# Substitutions in a nanobody against an Alicyclobacillus thioredoxin family protein

The target was a thioredoxin family protein from Alicyclobacillus. Its site combined loops, offering exposed backbone and nonpolar side chains, with neighbouring helical surface.

Target sequence: MLEEVEDSELQERLWKTDGPLVVFFHTPLCGTCKVGRKMLTVALAALPEVPSVACNLNAMPHWAQDWQISSVPCLLVVERLKVVERVYAFESAGHLFRVLQPYCS

Starting nanobody: QVQLVESGGGLVQAGGSLRLSCAASGFTGRIKNMYWYRQAPGKEREWVAAIDESSTEIRYADSVKGRFTISRDNAKNTVYLQMNSLKPEDTAVYYCNVEVYAGYGTIRPYWGQGTQVTVSA

Structure prediction before any mutation:
Amino acid sequence: MLEEVEDSELQERLWKTDGPLVVFFHTPLCGTCKVGRKMLTVALAALPEVPSVACNLNAMPHWAQDWQISSVPCLLVVERLKVVERVYAFESAGHLFRVLQPYCS
Amino acid sequence: QVQLVESGGGLVQAGGSLRLSCAASGFTGRIKNMYWYRQAPGKEREWVAAIDESSTEIRYADSVKGRFTISRDNAKNTVYLQMNSLKPEDTAVYYCNVEVYAGYGTIRPYWGQGTQVTVSA
């Protein structure tokens, strides 16, 4: 469901995705990121397919700077290289569903 | 103001050892997780090792298991990487990376500037 990608593949996905791309940022020892990933997985399973990836922020300091990501877990929706949604407080799978629903076809 | 200072890099022959240190200063809170990452020329930055606050969760990349050991000294806010049985493929800039609590259950990362490790054949 959420494919882990490295920086080069994230760049390729940004070029090739014609609409919104869901990007979940996490780090290896982040416990709340694991909970957030479960919530996001449930939300995505209840939605029409939307391109989505997971990225280790610690390996990508330039994206942290460029997209102004201050902490993890962090959910972004990116469209044409611009951040159009930014979520730090995941709260529930239901919340994530409502945030993501407008971006699904 | 948060500062991360790596040290201990250098040139070493294959089979040799180095010990890296990274001292963290300027924090008002506790450092939760500490990591080492590395980046070779033309390659992406890769995770090497991770250690949690109490040193009970310790993880290594498969390529370094059995050769590298991560540890930390919480009194000095310092993380270490003992690198044994070094190979030319370990040549990279090594970065320390720490995470602190940032509210709402999130954690905030900080990155060091890196120290060069070069392993000659």

Residues are numbered sequentially along each chain, not by an antibody scheme. Every structure and binding effect described here was computed rather than measured.

Initially, the nanobody's CDR1 and CDR2 gathered around target Leu29, its CDR3 ran past target Cys30 and Val72, and its framework covered target Asn58 and Pro61. Each design was compared with the working design, the best up to that point.

## Gly29Thr

Binder Gly29, in CDR1, made no lasting contact with the target. Threonine there was predicted to be strongly deleterious. It made no lasting contact either, so the cost may have lain in loop conformation.

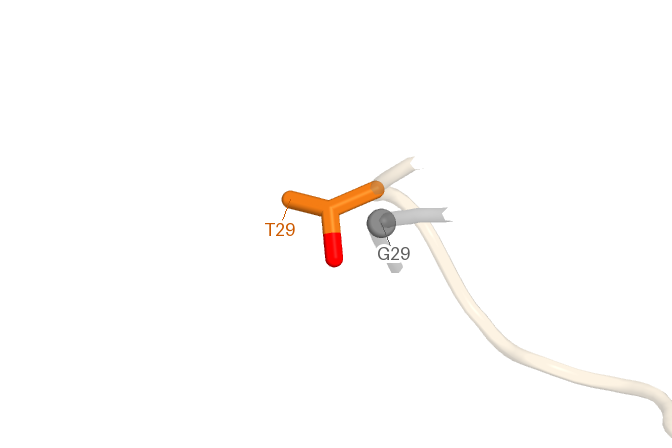
Gly29Thr, with the old side chain gray and the new orange; target residues, blue in other close-ups, are too distant to appear. Here and below, any dashes link polar atoms that lie close in one sampled model; a bond that most other predictions lack is treated as absent in the text.

## Glu99Lys

In CDR3, Glu99 hydrogen-bonded to target Thr27 and Asn58. The lysine design was far less likely to bind, by the model. It could not be placed reliably, perhaps because a longer, positive donor had replaced an acceptor.

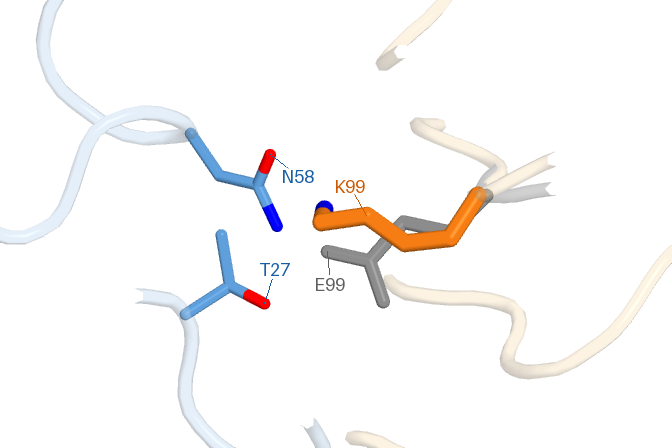
Glu99Lys, superposed on the earlier pose, beside target Thr27 and Asn58.

## Ile51Thr + Asp52Glu + Asn97Gly

CDR2 residues Ile51 and Asp52 only grazed target Leu29, while Asn97 in CDR3 hydrogen-bonded to target Asn58. The combination underperformed badly in silico. Gly97 lost that bond, a plausible cost, though inseparable from the other substitutions.

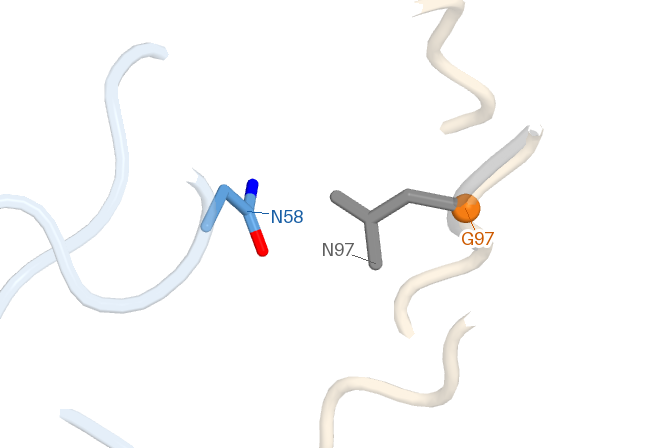
Asn97Gly beside target Asn58.

## Ile107Phe

Ile107 in CDR3 lay against target Cys30 and Val72, pairing its backbone with the valine's. Phenylalanine was far inferior by the score. It kept the backbone bond and cysteine contact but lost the valine packing; the ring was possibly too bulky here.

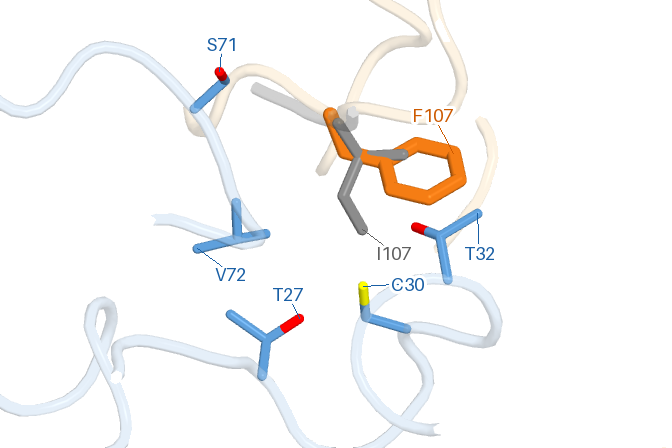
Ile107Phe among target Thr27, Cys30, Thr32, Ser71 and Val72.

## Asn33Ile + Asn97Gln + Glu99Leu

Asn33 in CDR1 hydrogen-bonded to the backbone of target Leu29, while binder Asn97 and Glu99 both bonded to target Asn58. Replacing all three made binding much less likely, by the model. No dependable pose emerged, and disruption of these polar links may explain why.

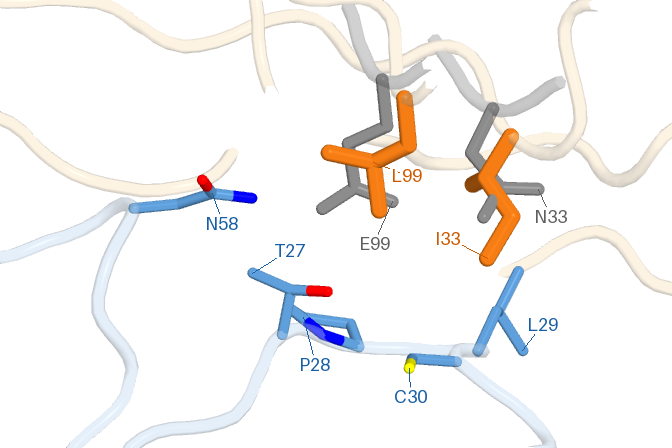
Asn33Ile and Glu99Leu near target Thr27, Leu29 and Asn58.

## Ile107Leu

Binder Ile107, in contact with target Cys30 and Val72, was exchanged for its isomer. Leucine outperformed it in silico and entered the working design. Like phenylalanine, it kept the backbone bond and cysteine contact while losing the valine packing. Contacts therefore did not explain the gain; a modest side chain without beta-branching may simply have fitted better.

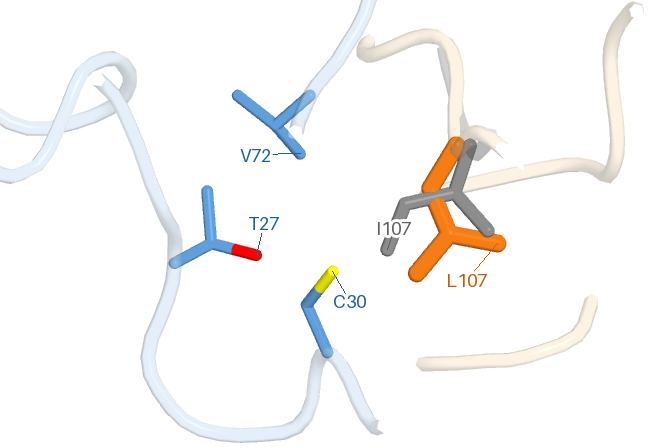
Ile107Leu with target Thr27, Cys30 and Val72.

## Tyr104Met

Tyr104 in CDR3 rested on target Ala89. Methionine was predicted to be beneficial and was carried forward. It touched the same alanine, suggesting that a flexible nonpolar chain suited this small patch better than a rigid ring.

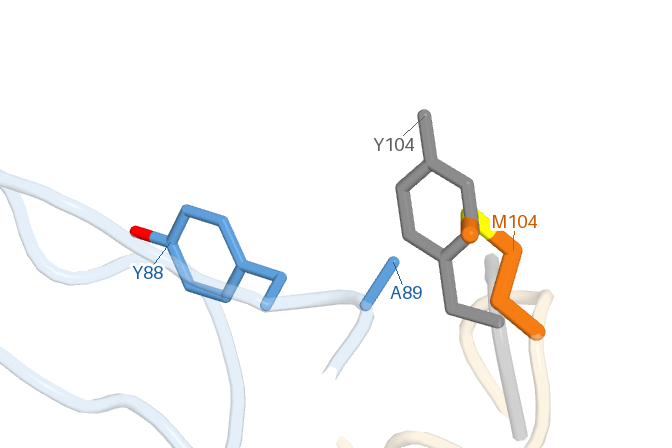
Tyr104Met beside target Tyr88 and Ala89.

## Gly105Glu + Thr106Arg + Arg108Met

Within CDR3, the Gly105 backbone bonded to target Thr32, Thr106 bonded to target Ser71 and touched Val72, and binder Arg108 skimmed target Ser70 and Ser71. The design was markedly inferior by the score. Both hydrogen bonds survived, while Arg106 moved its packing to target Ser71 and Tyr88. Crowding or lost glycine flexibility could have been responsible.

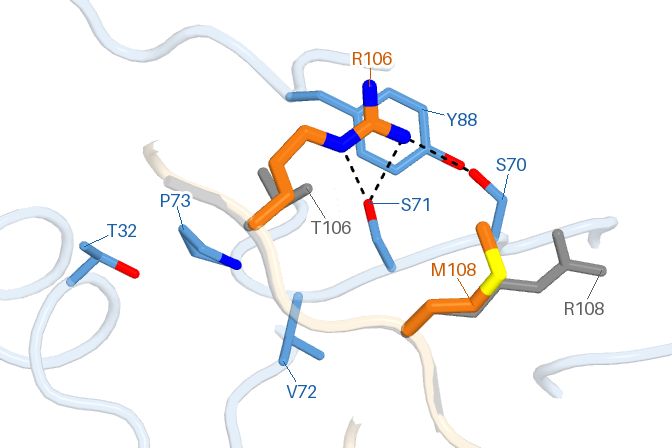
Thr106Arg and Arg108Met near target Ser70, Ser71, Val72 and Tyr88.

## Arg59Asp

Arg59 in CDR2 donated a hydrogen bond to the backbone of target Pro28. Reversing its charge was predicted to be neutral, and the working design kept arginine. Aspartate made no stable contact, so the bond probably contributed little.

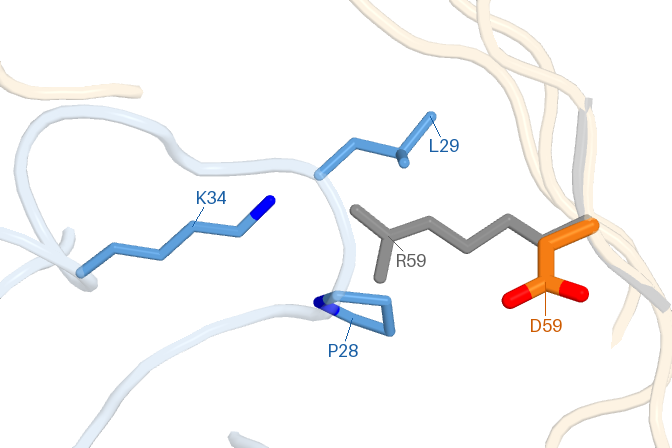
Arg59Asp with target Pro28, Leu29 and Lys34.

## Asn33Phe + Arg59Ile + Thr106Ile

Binder Asn33, Arg59 and Thr106 hydrogen-bonded to target Leu29, Pro28 and Ser71, respectively. In silico, the nonpolar trio greatly underperformed. Each new side chain touched the old partner without the bond, and packing apparently failed to compensate.

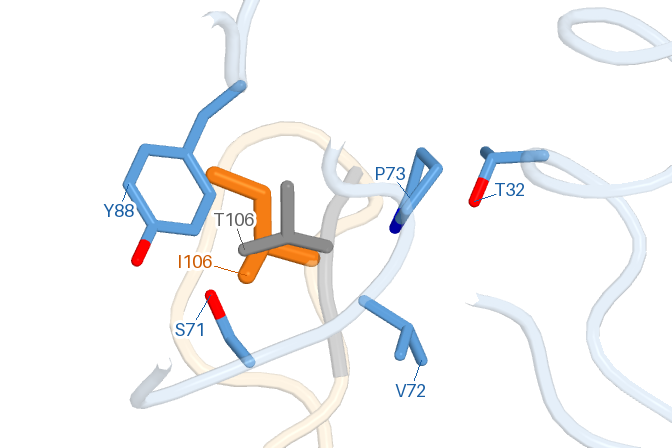
Thr106Ile near target Ser71, Val72 and Tyr88.

## Asn33Leu

Binder Asn33 both touched target Leu29 and bonded to its backbone. With leucine, the nanobody was less likely to bind, by the model. The packing remained but the bond vanished, and binder Tyr35 stopped packing against the same target leucine; either loss may have mattered.

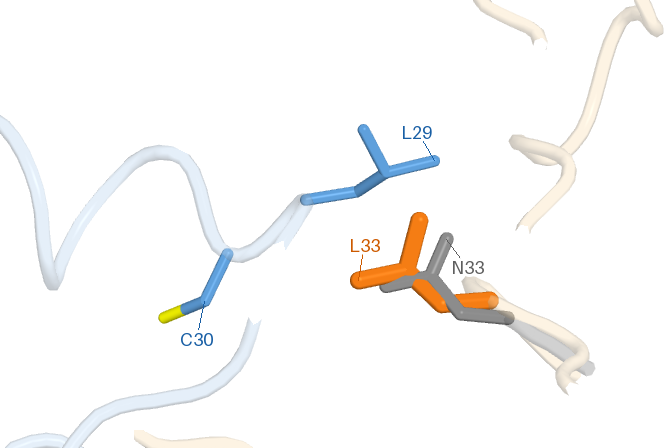
Asn33Leu beside target Leu29 and Cys30.

## Thr56Ser

Thr56 in CDR2 had no persistent partner on the target. Serine was about equal by the score and was not adopted. It also stayed clear of the target, consistent with a dispensable methyl group.

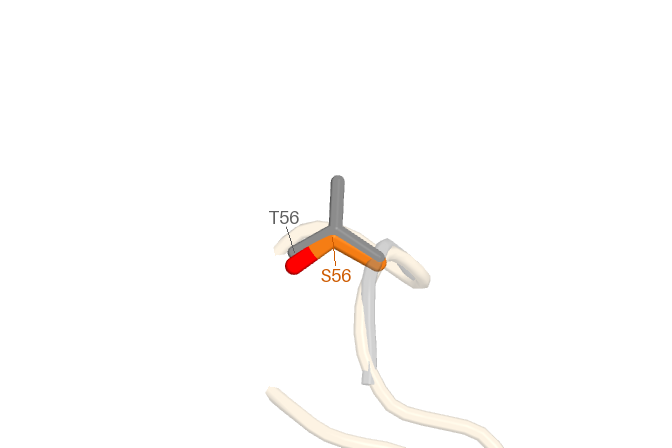
Thr56Ser, with no target residue near enough to be drawn.

## Asp52Ile

Binder Asp52 made only glancing contact with target Leu29. Isoleucine was predicted to be highly deleterious. It did pack against that leucine, so the contacts left the loss unexplained; aspartate may have supported the shape of CDR2.

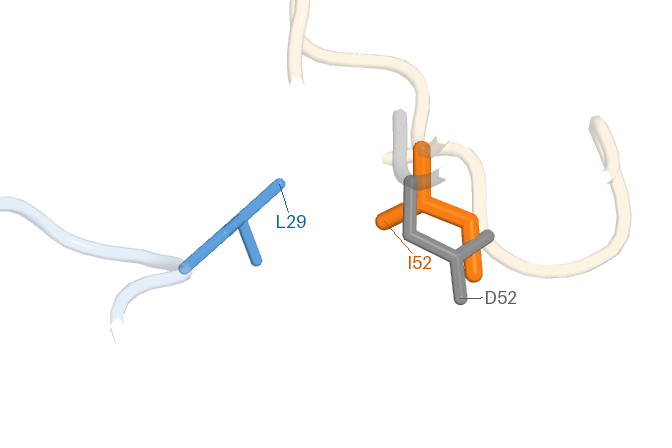
Asp52Ile beside target Leu29.

## Tyr35Trp + Thr106Pro + Leu107Val

Tyr35 in CDR1 lay against target Pro28 and Leu29, bonding to the latter's backbone, while binder Thr106 and Leu107 bonded to target Ser71 and Val72. By the model, this design was far less likely to bind. Its placement was uncertain. A larger ring, or proline and valine distorting the backbone pairing, might have been the cause.

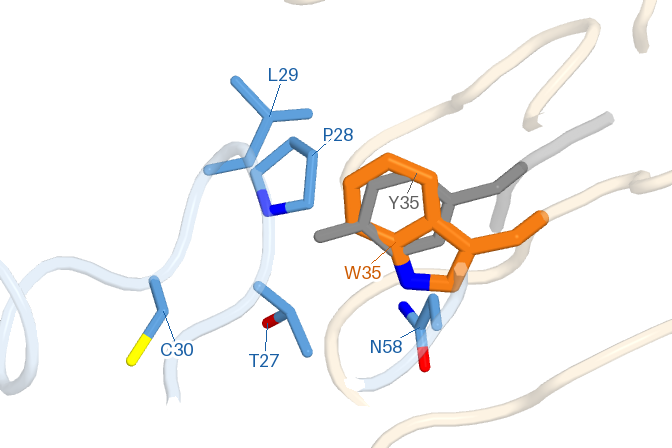
Tyr35Trp near target Pro28, Leu29 and Asn58.

## Tyr35Ile + Asp52Tyr + Thr106Asn

Binder Tyr35 and Asp52 bordered target Leu29, and binder Thr106 engaged target Ser71 and Val72. The substitutions underperformed by a wide margin in silico. Ile35 and Tyr52 both touched the leucine without bonding to it, and Asn106 redirected its hydrogen bond to the backbone of target Tyr88. Losing the original bonds may have outweighed these contacts.

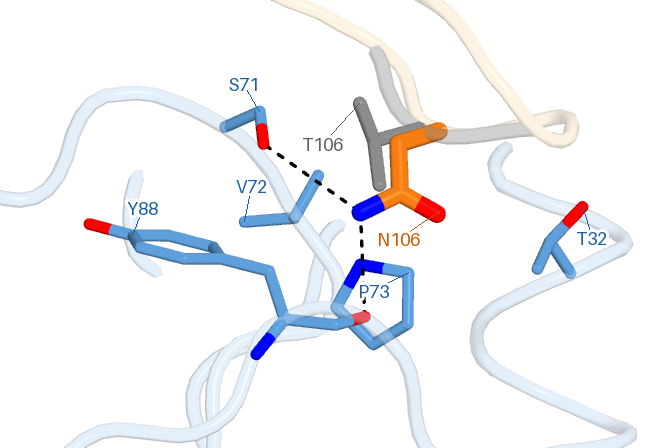
Thr106Asn with target Ser71, Val72 and Tyr88.

## Tyr35Trp + Asp52Gly + Thr106Ile

The same binder positions changed again, two beside target Leu29 and one bonded to target Ser71. The result was greatly inferior by the score. Without a trustworthy pose, no individual substitution could be blamed.

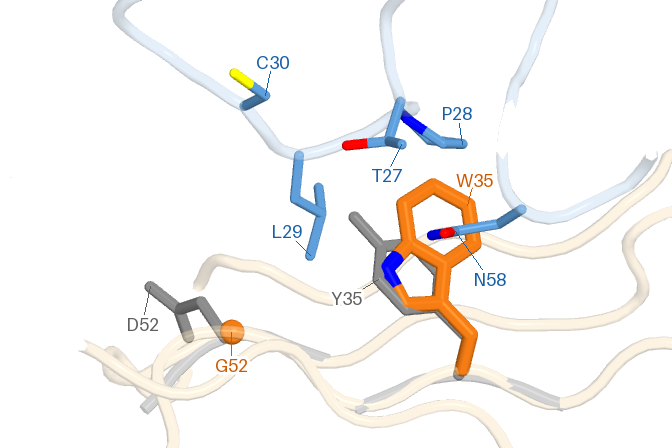
Tyr35Trp and Asp52Gly, superposed on the earlier pose, near target Pro28, Leu29 and Asn58.

## Lys32Ala + Asn33Leu + Pro109Leu

In CDR1, Lys32 had no regular target contact and Asn33 bonded to the backbone of target Leu29. Pro109 in CDR3 merely brushed target Leu57, Asn58, Ser70 and Ser71. The combination was superior by the score and became the working design.

The pose shifted. Leu109 packed against target Ile69, Ser70 and Ser71 and formed a backbone hydrogen bond with Ser70. Binder Leu33 touched target Leu29 and Cys30, while Ala32 remained free. Binder Tyr35 left target Pro28 and Leu29 for Asn58, which also gained a hydrogen bond from framework Tyr37.

Proline lacks an amide hydrogen, so its replacement plausibly let CDR3 extend its backbone pairing. Asn33Leu had been deleterious alone, suggesting that its effect depended on context or was outweighed. No design isolated the other two substitutions.

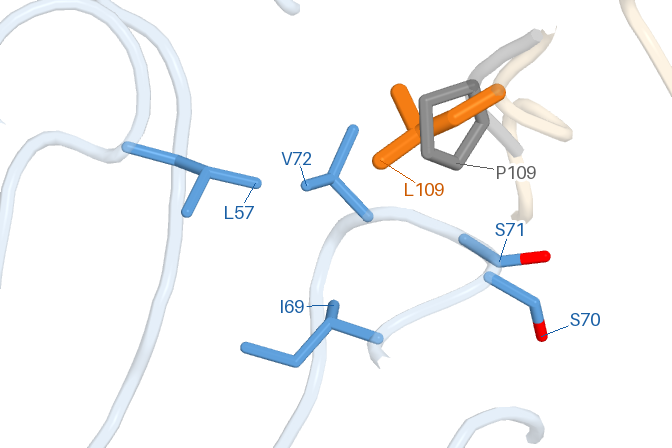
Pro109Leu near target Ile69, Ser70 and Ser71, with the earlier binder superposed on this design's pose.

## The resulting nanobody

The best design carried Lys32Ala + Asn33Leu + Tyr104Met + Ile107Leu + Pro109Leu. It was far more likely to bind than the starting nanobody, by the model, and its interface was predicted with confidence.

Final sequence: QVQLVESGGGLVQAGGSLRLSCAASGFTGRIALMYWYRQAPGKEREWVAAIDESSTEIRYADSVKGRFTISRDNAKNTVYLQMNSLKPEDTAVYYCNVEVYAGMGTLRLYWGQGTQVTVSA

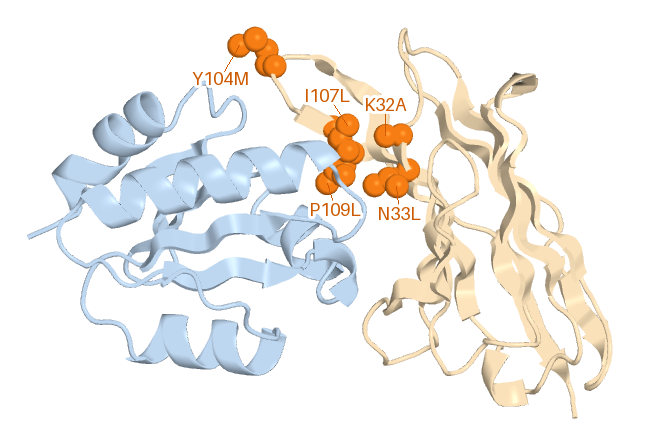
The whole final complex, with the target pale blue, the binder pale orange and the substituted side chains as orange spheres.

## What the predictions favored

The predictions favored a CDR3 that bonded through its backbone, from Gly105, Leu107 and Leu109 to target Thr32, Val72 and Ser70. Nonpolar, nonaromatic side chains accompanied this pairing: Met104 on target Ala89, Leu107 on target Cys30 and, within a combined change, Leu109 on target Ile69 and Leu33 on target Leu29.

Binder Glu99 supplied a hydrogen-bond acceptor for target Thr27, while the binder's aromatic Tyr35, Tyr37, Trp47 and Trp111 covered the patch formed by target Asn58 and Pro61. Binder positions 56 and 59 tolerated the single substitutions tried.

The binder substitutions to avoid, by the model, were Gly29Thr, Asp52Ile, Glu99Lys and Ile107Phe. Every combination altering binder Tyr35, Asn97 or Thr106 also fared poorly, although none of these positions was tested alone. Trading a hydrogen bond for nonpolar packing was generally disfavored, except when it came with a shifted pose and new backbone pairing.